The target was the Abortive infection protein-like C-terminal domain-containing protein from Alphaproteobacteria.

Target sequence: MLEATMRTILHEFGTSSVESLGFSELTSKCFVELGLQGSEAPKSAAEGKVRKMADYAKKIIIVANELRNLVGTGHGKVVGTEDELSSLDASMIASNGMILSAWLIRVAESRDPQESLV

Starting binder sequence: MSKSLSEKVIEALKDDKDDDFDFIVELLFKKKGYEFFSGLSPEKLAKAKNKKETRELVIEYFSNYLKEVNGQ

Here is the predicted structure of the unmutated complex.
Amino acid sequence: MLEATMRTILHEFGTSSVESLGFSELTSKCFVELGLQGSEAPKSAAEGKVRKMADYAKKIIIVANELRNLVGTGHGKVVGTEDELSSLDASMIASNGMILSAWLIRVAESRDPQESLV
Amino acid sequence: MSKSLSEKVIEALKDDKDDDFDFIVELLFKKKGYEFFSGLSPEKLAKAKNKKETRELVIEYFSNYLKEVNGQ
């Protein structure tokens, strides 16, 4: 879900070769492209807090992908006993994946993609 | 008509090449990870017979959610 969302966003903003990016690089490029991550100082304290919230969201996305690799397709088995997710943990991860995907789409829609003619 | 970004994302999700989406579907189907989903009936998810049916329900839910957020 997040991969499809972030690849689609980057493609709309003119980024090539998005299919070759690893998940962490894909996420970082998407956040930079959307202005959710950058070196510019925030214009206000409220803007600074929003930027910090976006950074936490990025970390959630990356850690969720690490969990996928530990308990999902990365093991090639159903689940190990120590690595098995509870229904509650699964609920948190799944709902965050969907909410963050929707949020990234809305952020991208609020920023008109600047196409350039070359 | 050009497609919206939301429509393009929904089309991309119908492709089964998205590994993190397969993980989400597995969490919902095998782990019953739908406790915090508003508007997606736990009854519908509980009646899904396989990951494919679960995937279709999630795509429908997400499409409807994106329409609601846009005020459509």
């Amino acid at each position: 879900m997040l991969e499809a969302t972030m690849r689609t966003i980057l493609h709309e903003f003119g980024t090539s070769s998005v299919e070759s990016l690893g998940f962490s690089e894909l996420t970082s490029k998407c956040f930079v492209e959307l202005g959710l991550q950058g070196s510019e100082a925030p214009k206000s304290a409220a803007e600074g807090k929003v930027r910090k919230m976006a950074d936490y969201a990025k970390k959630i996305i990356i850690v969720a992908n690490e969990l996928r690799n530990l308990v999902g397709t990365g093991h090639g088995k159903v689940v190990g006993t120590e690595d098995e997710l509870s229904s509650l943990d699964a609920s948190m991860i799944a709902s965050n994946g969907m909410i963050l995907s929707a949020w990234l789409i809305r952020v991208a829609e609020s920023r008109d993609p600047q196409e350039s003619l070359v | 008509m050009s497609k919206s970004l939301s429509e393009k994302v929904i089309e991309a999700l119908k492709d089964d090449k998205d590994d993190d989406f397969d993980f989400i579907v597995e969490l919902l189907f095998k782990k019953k990870g739908y406790e915090f989903f508003s508007g997606l009936s736990p009854e519908k998810l509980a009646k899904a017979k396989n990951k494919k049916e679960t995937r279709e329900l999630v795509i429908e839910y997400f499409s409807n959610y994106l329409k609601e957020v846009n005020g459509q």

All structures and effects described here come from a structure prediction model rather than from experiments, and real binding may differ.

## Design 1

We begin with N70L, which was predicted to improve binding. Near the end of the binder's fourth helix, Asn70 had hydrogen-bonded to the target's Arg106. Leucine lay against both Ile105 and Arg106 and made a hydrogen bond to the arginine through its backbone. Isoleucine and the stem of arginine offer a greasy surface, which probably suited leucine better than a polar amide. This became the current lead.

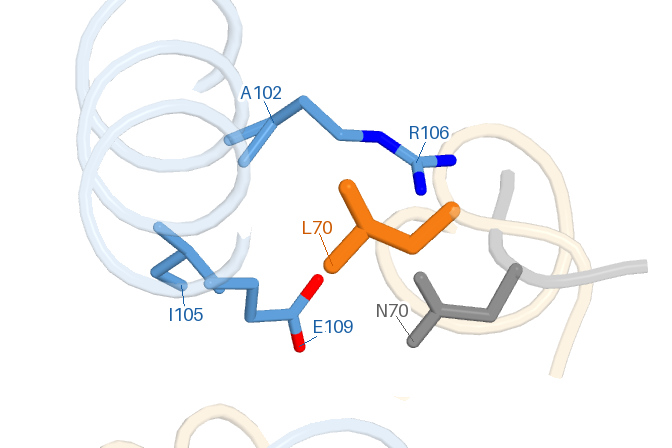
N70L beside the target's Ile105 and Arg106, with the old side chain in gray, the new one in orange and target residues in blue. Here and below, any dashes link polar atoms that lie close in one sampled model; the description keeps to bonds found in a majority of the models.

## Design 2

Y65F, in the same helix, was predicted to be neutral. The binder's Tyr65 had rested on the target's Met98, and phenylalanine kept that contact while also reaching Ile99. Apparently the hydroxyl was dispensable, and the extra contact bought little. The lead kept its tyrosine.

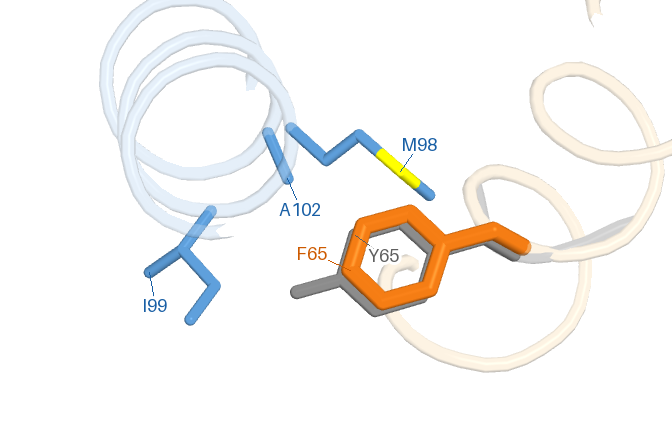
Y65F with the target's Met98, Ile99 and Ala102.

## Design 3

With L13F+K17R, predicted affinity decreased sharply, and the pair was dropped. In the binder's first helix, Phe13 touched the target's Met1 and Ala4, just as leucine had. In the following loop, Arg17 preserved a backbone hydrogen bond to the target's Arg7. Farther away, the binder's Lys32 and Glu35 lost hydrogen bonds. The ring may have been too bulky, but the local contacts did not explain the loss, and neither mutation could be singled out.

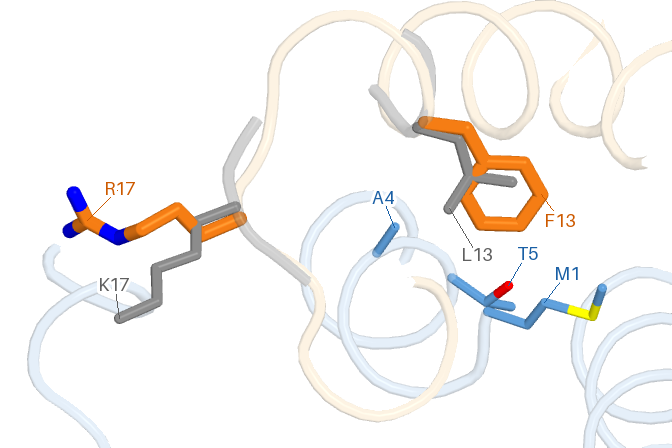
L13F+K17R near the target's Met1, Ala4 and Thr5.

## Design 4

L70I was predicted to impair binding. Isoleucine still touched the target's Ile105, but lost both the packing and the backbone hydrogen bond that leucine had made with Arg106. These side chains are isomers, so shape was the likely issue: isoleucine branches right beside the backbone and sits less comfortably in a helix. Leucine stayed.

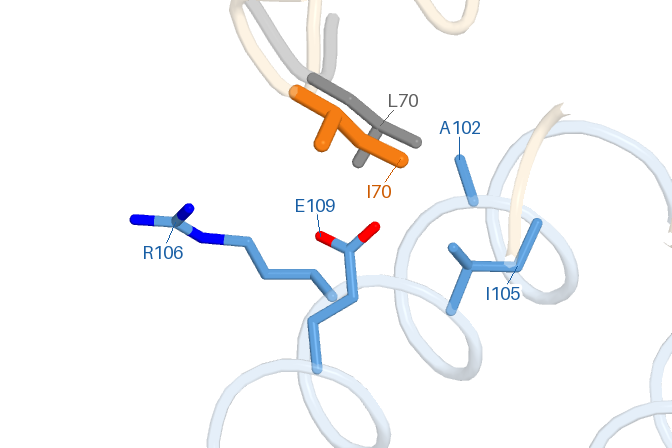
L70I with the target's Ile105 and Arg106.

## Design 5

Next came G33L, which was predicted to be deleterious. In the loop after the binder's second helix, Gly33 had used its backbone to hydrogen-bond with the target's Ser87 and Ser91. Leucine replaced those bonds with packing against Ser87 and Ala90, and the neighboring binder residue Lys32 lost contacts too. Glycine permits tight turns and close approaches, which a bulky side chain may have prevented. The mutation was not kept.

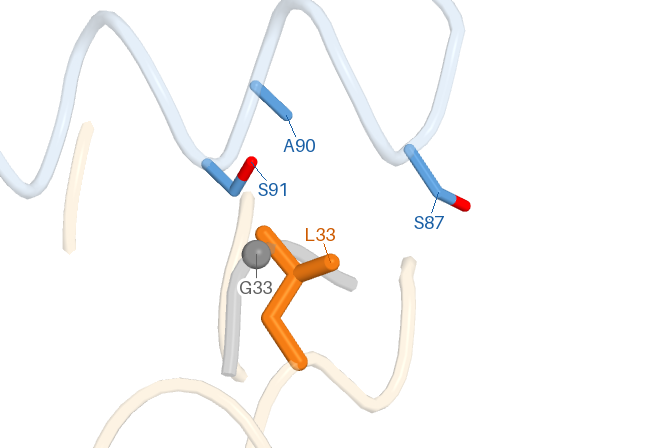
G33L near the target's Ser87, Ala90 and Ser91, with the old binder laid onto the new pose.

## Design 6

D20P was predicted to be severely damaging. Near the start of the binder's second helix, Asp20 had hydrogen-bonded to the backbone of the target's Met1, Leu2 and Glu3, and had leaned on Met1, Leu2 and Arg68. With proline, the model could no longer place the binder reliably.

A carboxylate is well suited to the exposed backbone NH groups at the start of a target helix. Proline cannot accept those bonds with its side chain, and it also constrains the binder's backbone. Aspartate was retained.

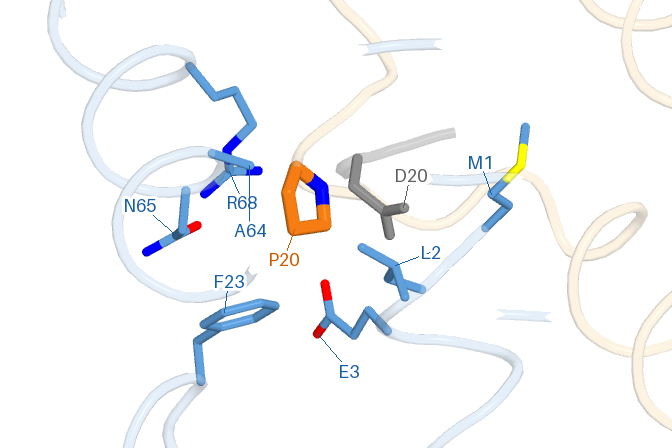
D20P with the target's Met1, Leu2, Glu3 and Arg68.

## Design 7

For Y34L+Y65F, predicted affinity was essentially unchanged. The binder's loop residue Tyr34 had only grazed the target's Ser87 and Ser91, and leucine found no consistent partner. Phe65 again touched the target's Met98 and Ile99. Since Y65F alone had been neutral, Tyr34 seemed to contribute little in this lead. Neither mutation went forward.

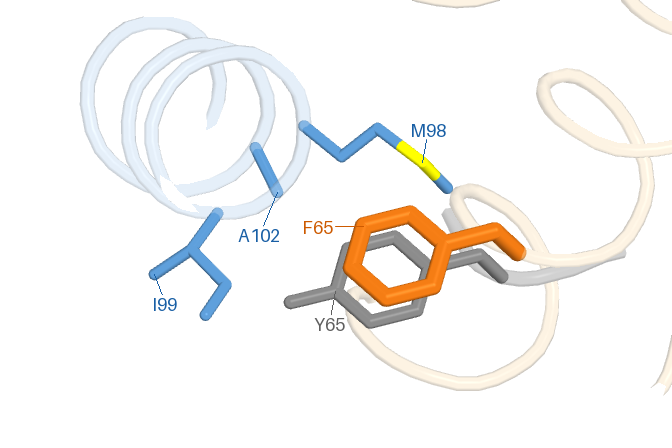
Y65F, one of this design's mutations, with the target's Met98 and Ile99.

## Design 8

The combination F21Y+L70I was predicted to impair binding. In the binder's second helix, Tyr21 sat against the target's Met1 as phenylalanine had. Ile70 reached both Ile105 and Arg106 on the target this time, though without leucine's backbone hydrogen bond. L70I had already been unfavorable alone and could account for the result, leaving the effect of the added hydroxyl uncertain. The lead stood.

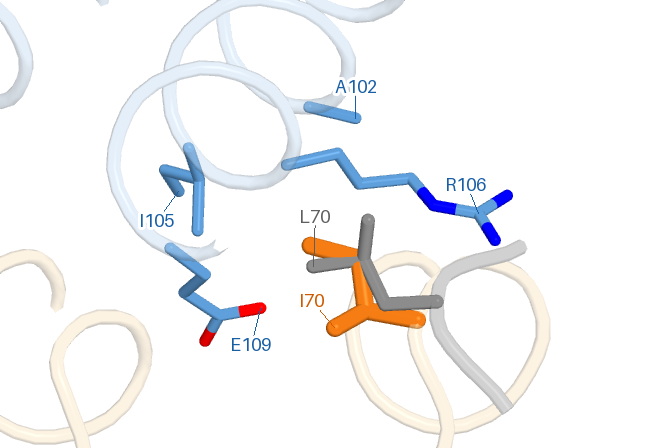
L70I, one of this design's mutations, beside the target's Ile105 and Arg106.

## Design 9

Predicted affinity decreased with D20G+F62W. Glycine gave up the binder's side-chain hydrogen bonds to the target's first residues, leaving only a backbone bond to Glu3. In the fourth helix, Trp62 covered the same target residues as phenylalanine: Met1, Met98 and Ser101. Losing the carboxylate was a plausible cause, consistent with D20P, although the larger ring may also have contributed. Both mutations were set aside.

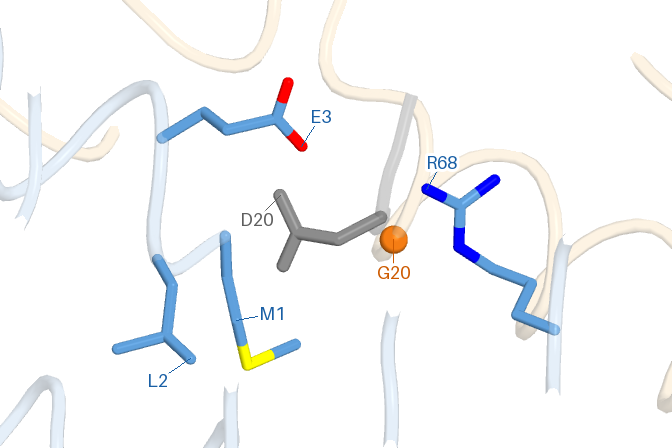
D20G, one of this design's mutations, near the target's Met1, Leu2, Glu3 and Arg68.

## Design 10

K31F was predicted to be advantageous. At the end of the binder's second helix, Lys31 had made only glancing contact with the target's Ser87. Phenylalanine settled against Ser86, Ser87 and Ala90, while the binder's Leu27 gained contact with the target's Ile93, and its Tyr34 with Ser87. Small side chains leave a shallow surface, and a flat ring probably covered it better than a flexible, charged lysine. The current lead now carried N70L+K31F.

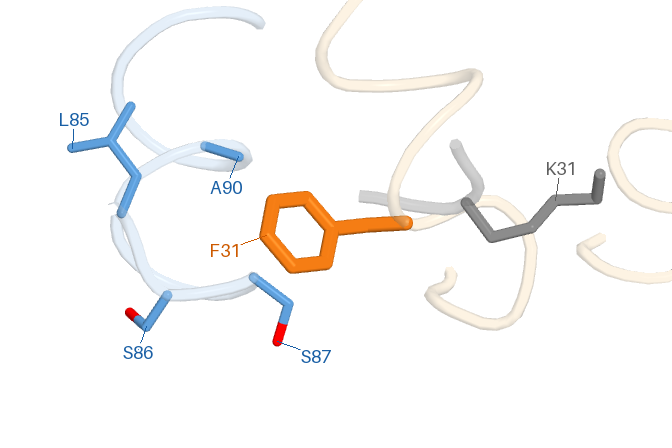
K31F with the target's Leu85, Ser86, Ser87 and Ala90.

## Design 11

With L13T+E35D, predicted affinity increased. The binder's Leu13 had packed against the target's Met1 and Ala4, which the smaller threonine merely brushed. Loop position 35 had no lasting target contact as either glutamate or aspartate.

The gains appeared elsewhere: the binder's Asp19 met the target's Arg68, Asp20 added a backbone hydrogen bond to Glu3, and Ile24 reached Met1. Less bulk at position 13 may have let this region settle, but the mutations were not separated, so neither could take the credit. Both joined the current lead.

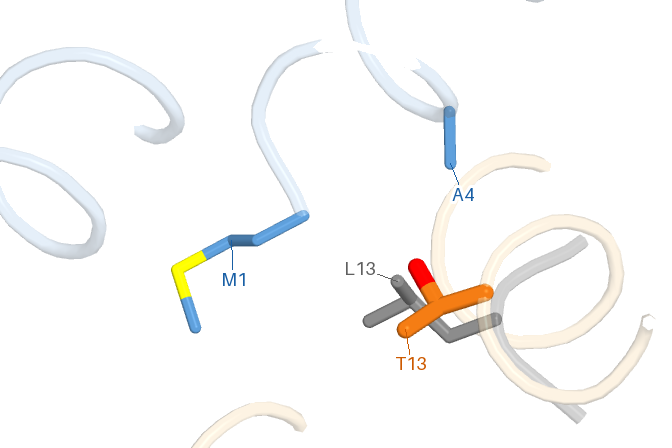
L13T, one of this design's mutations, with the target's Met1 and Ala4.

## Design 12

D19Y was predicted to be damaging. At the start of the binder's second helix, Asp19 had touched the target's Arg68 and made a backbone hydrogen bond to Glu3, despite their like charges. Tyrosine kept both contacts and removed that repulsion, so the contacts alone did not explain the result. Perhaps aspartate's attraction to the arginine, or its ability to stabilize the start of a helix, mattered more. Asp19 stayed.

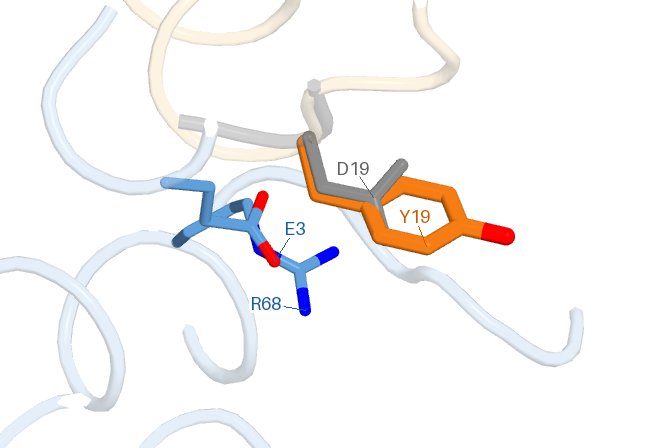
D19Y with the target's Glu3 and Arg68.

## Design 13

K14E+G33L was predicted to impair binding greatly, and was discarded. Position 14, in the binder's first helix, had no regular target contact with either charge. Gly33 had none in this lead either, whereas leucine pressed against the target's Ala90 and Ser91. Meanwhile, the binder's Tyr34 lost the target's Ser87, and Asp19 lost Glu3 and Arg68. Design 5 cast suspicion on the leucine, but this pair could not exclude a role for the charge reversal.

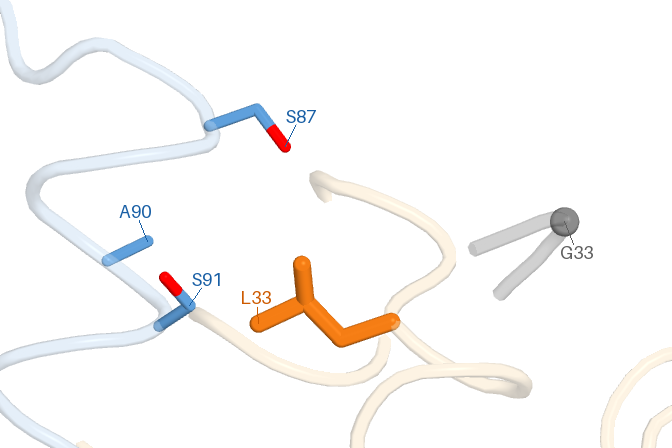
G33L, one of this design's mutations, near the target's Ala90 and Ser91, with the old binder laid onto the new pose.

## Design 14

F36A was predicted to be deleterious. From its loop in the binder, Phe36 had lain across the target's Ala90 and Ser91, while alanine scarcely reached Ser91 and Ser95. The binder's Tyr34 gained a hydrogen bond to Ser91, but that apparently could not replace the surface buried by the ring. Phenylalanine remained.

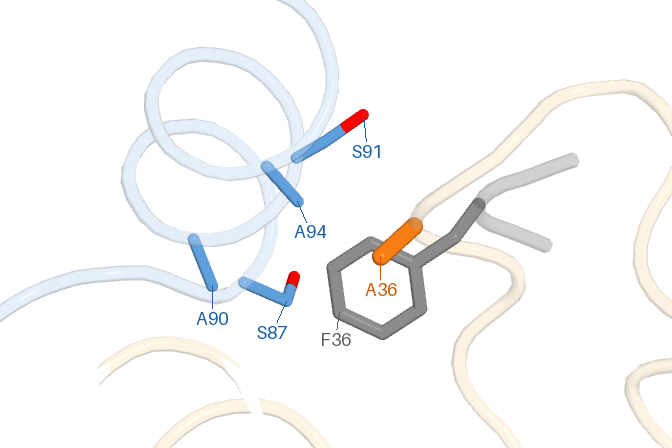
F36A with the target's Ser87, Ala90, Ser91 and Ala94.

## Design 15

When G33L was made alone on the current lead, predicted affinity decreased steeply. Leucine once more met the target's Ala90 and Ser91 where glycine had made no stable contact. Across the interface, the binder's Lys17 and Asp18 lost hydrogen bonds to the target's Arg7 and Met1, while Asp16 and Asp19 formed new interactions.

So the leucine could cause a large loss without K14E. Because Gly33 had no bonds to the target to lose here, its value probably lay in loop shape or in leaving room. It was kept.

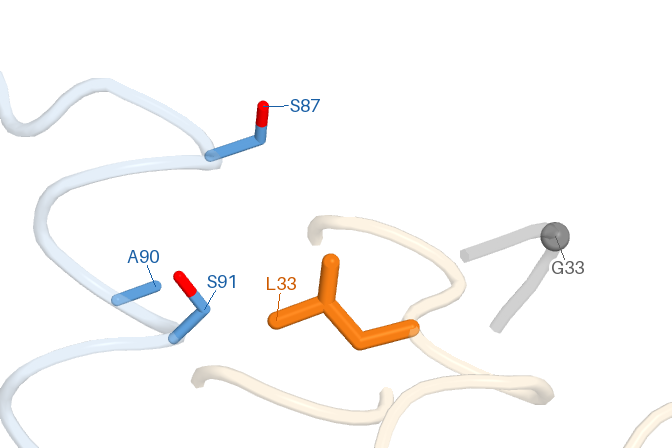
G33L beside the target's Ala90 and Ser91, with the old binder laid onto the new pose.

## Design 16

F62R was predicted to be highly deleterious. The binder's Phe62 had nestled against the target's Met1, Met98 and Ser101. Arginine kept the methionines but lost Ser101, and the binder's Lys17 and Asp18 lost hydrogen bonds to the target's Arg7 and Met1. Placing a charge between methionines likely carried a heavy cost in lost hydration. The lead was unchanged.

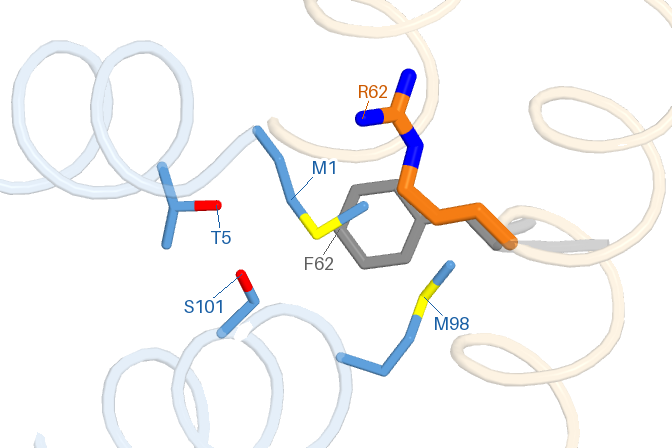
F62R with the target's Met1, Met98 and Ser101.

## The final design

The best was design 11, carrying L13T+K31F+E35D+N70L. Its predicted binding was far better than that of the starting binder, and its interface was modelled with confidence.

Final binder sequence: MSKSLSEKVIEATKDDKDDDFDFIVELLFKFKGYDFFSGLSPEKLAKAKNKKETRELVIEYFSNYLKEVLGQ

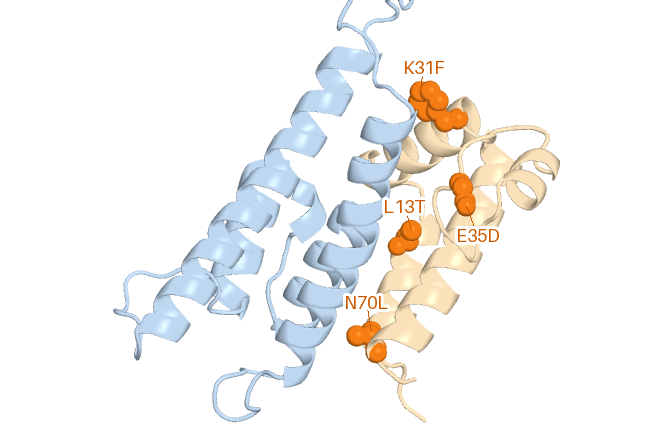
The final complex, with the target in pale blue, the binder in pale orange and the side chains that differ from the start as orange spheres.

So what did this target want? The predictions favored broad nonpolar coverage: binder Phe62 against the target's Met1 and Met98, Leu70 against Ile105 and Arg106, and Phe31 and Phe36 over the small residues around Ala90. Position 65 accepted either tyrosine or phenylalanine. Other binder residues filled out the interface but were never varied, including Leu5, Val9, Phe23, Leu27, Phe37 and Leu66, along with Lys8 in a salt bridge to the target's Glu12.

At the target's N-terminus, the predictions favored binder Asp20 for its hydrogen bonds to the exposed backbone, with Asp19 beside it, even near the acidic Glu3. Thr13 and Asp35 were favored only as a pair.

The changes to avoid in the binder, according to the model, were proline at 20, tyrosine at 19, alanine at 36, arginine at 62, isoleucine at 70 and leucine in place of Gly33. Extra contact was favored at position 31 but not at 33, where the loop appeared to need its glycine.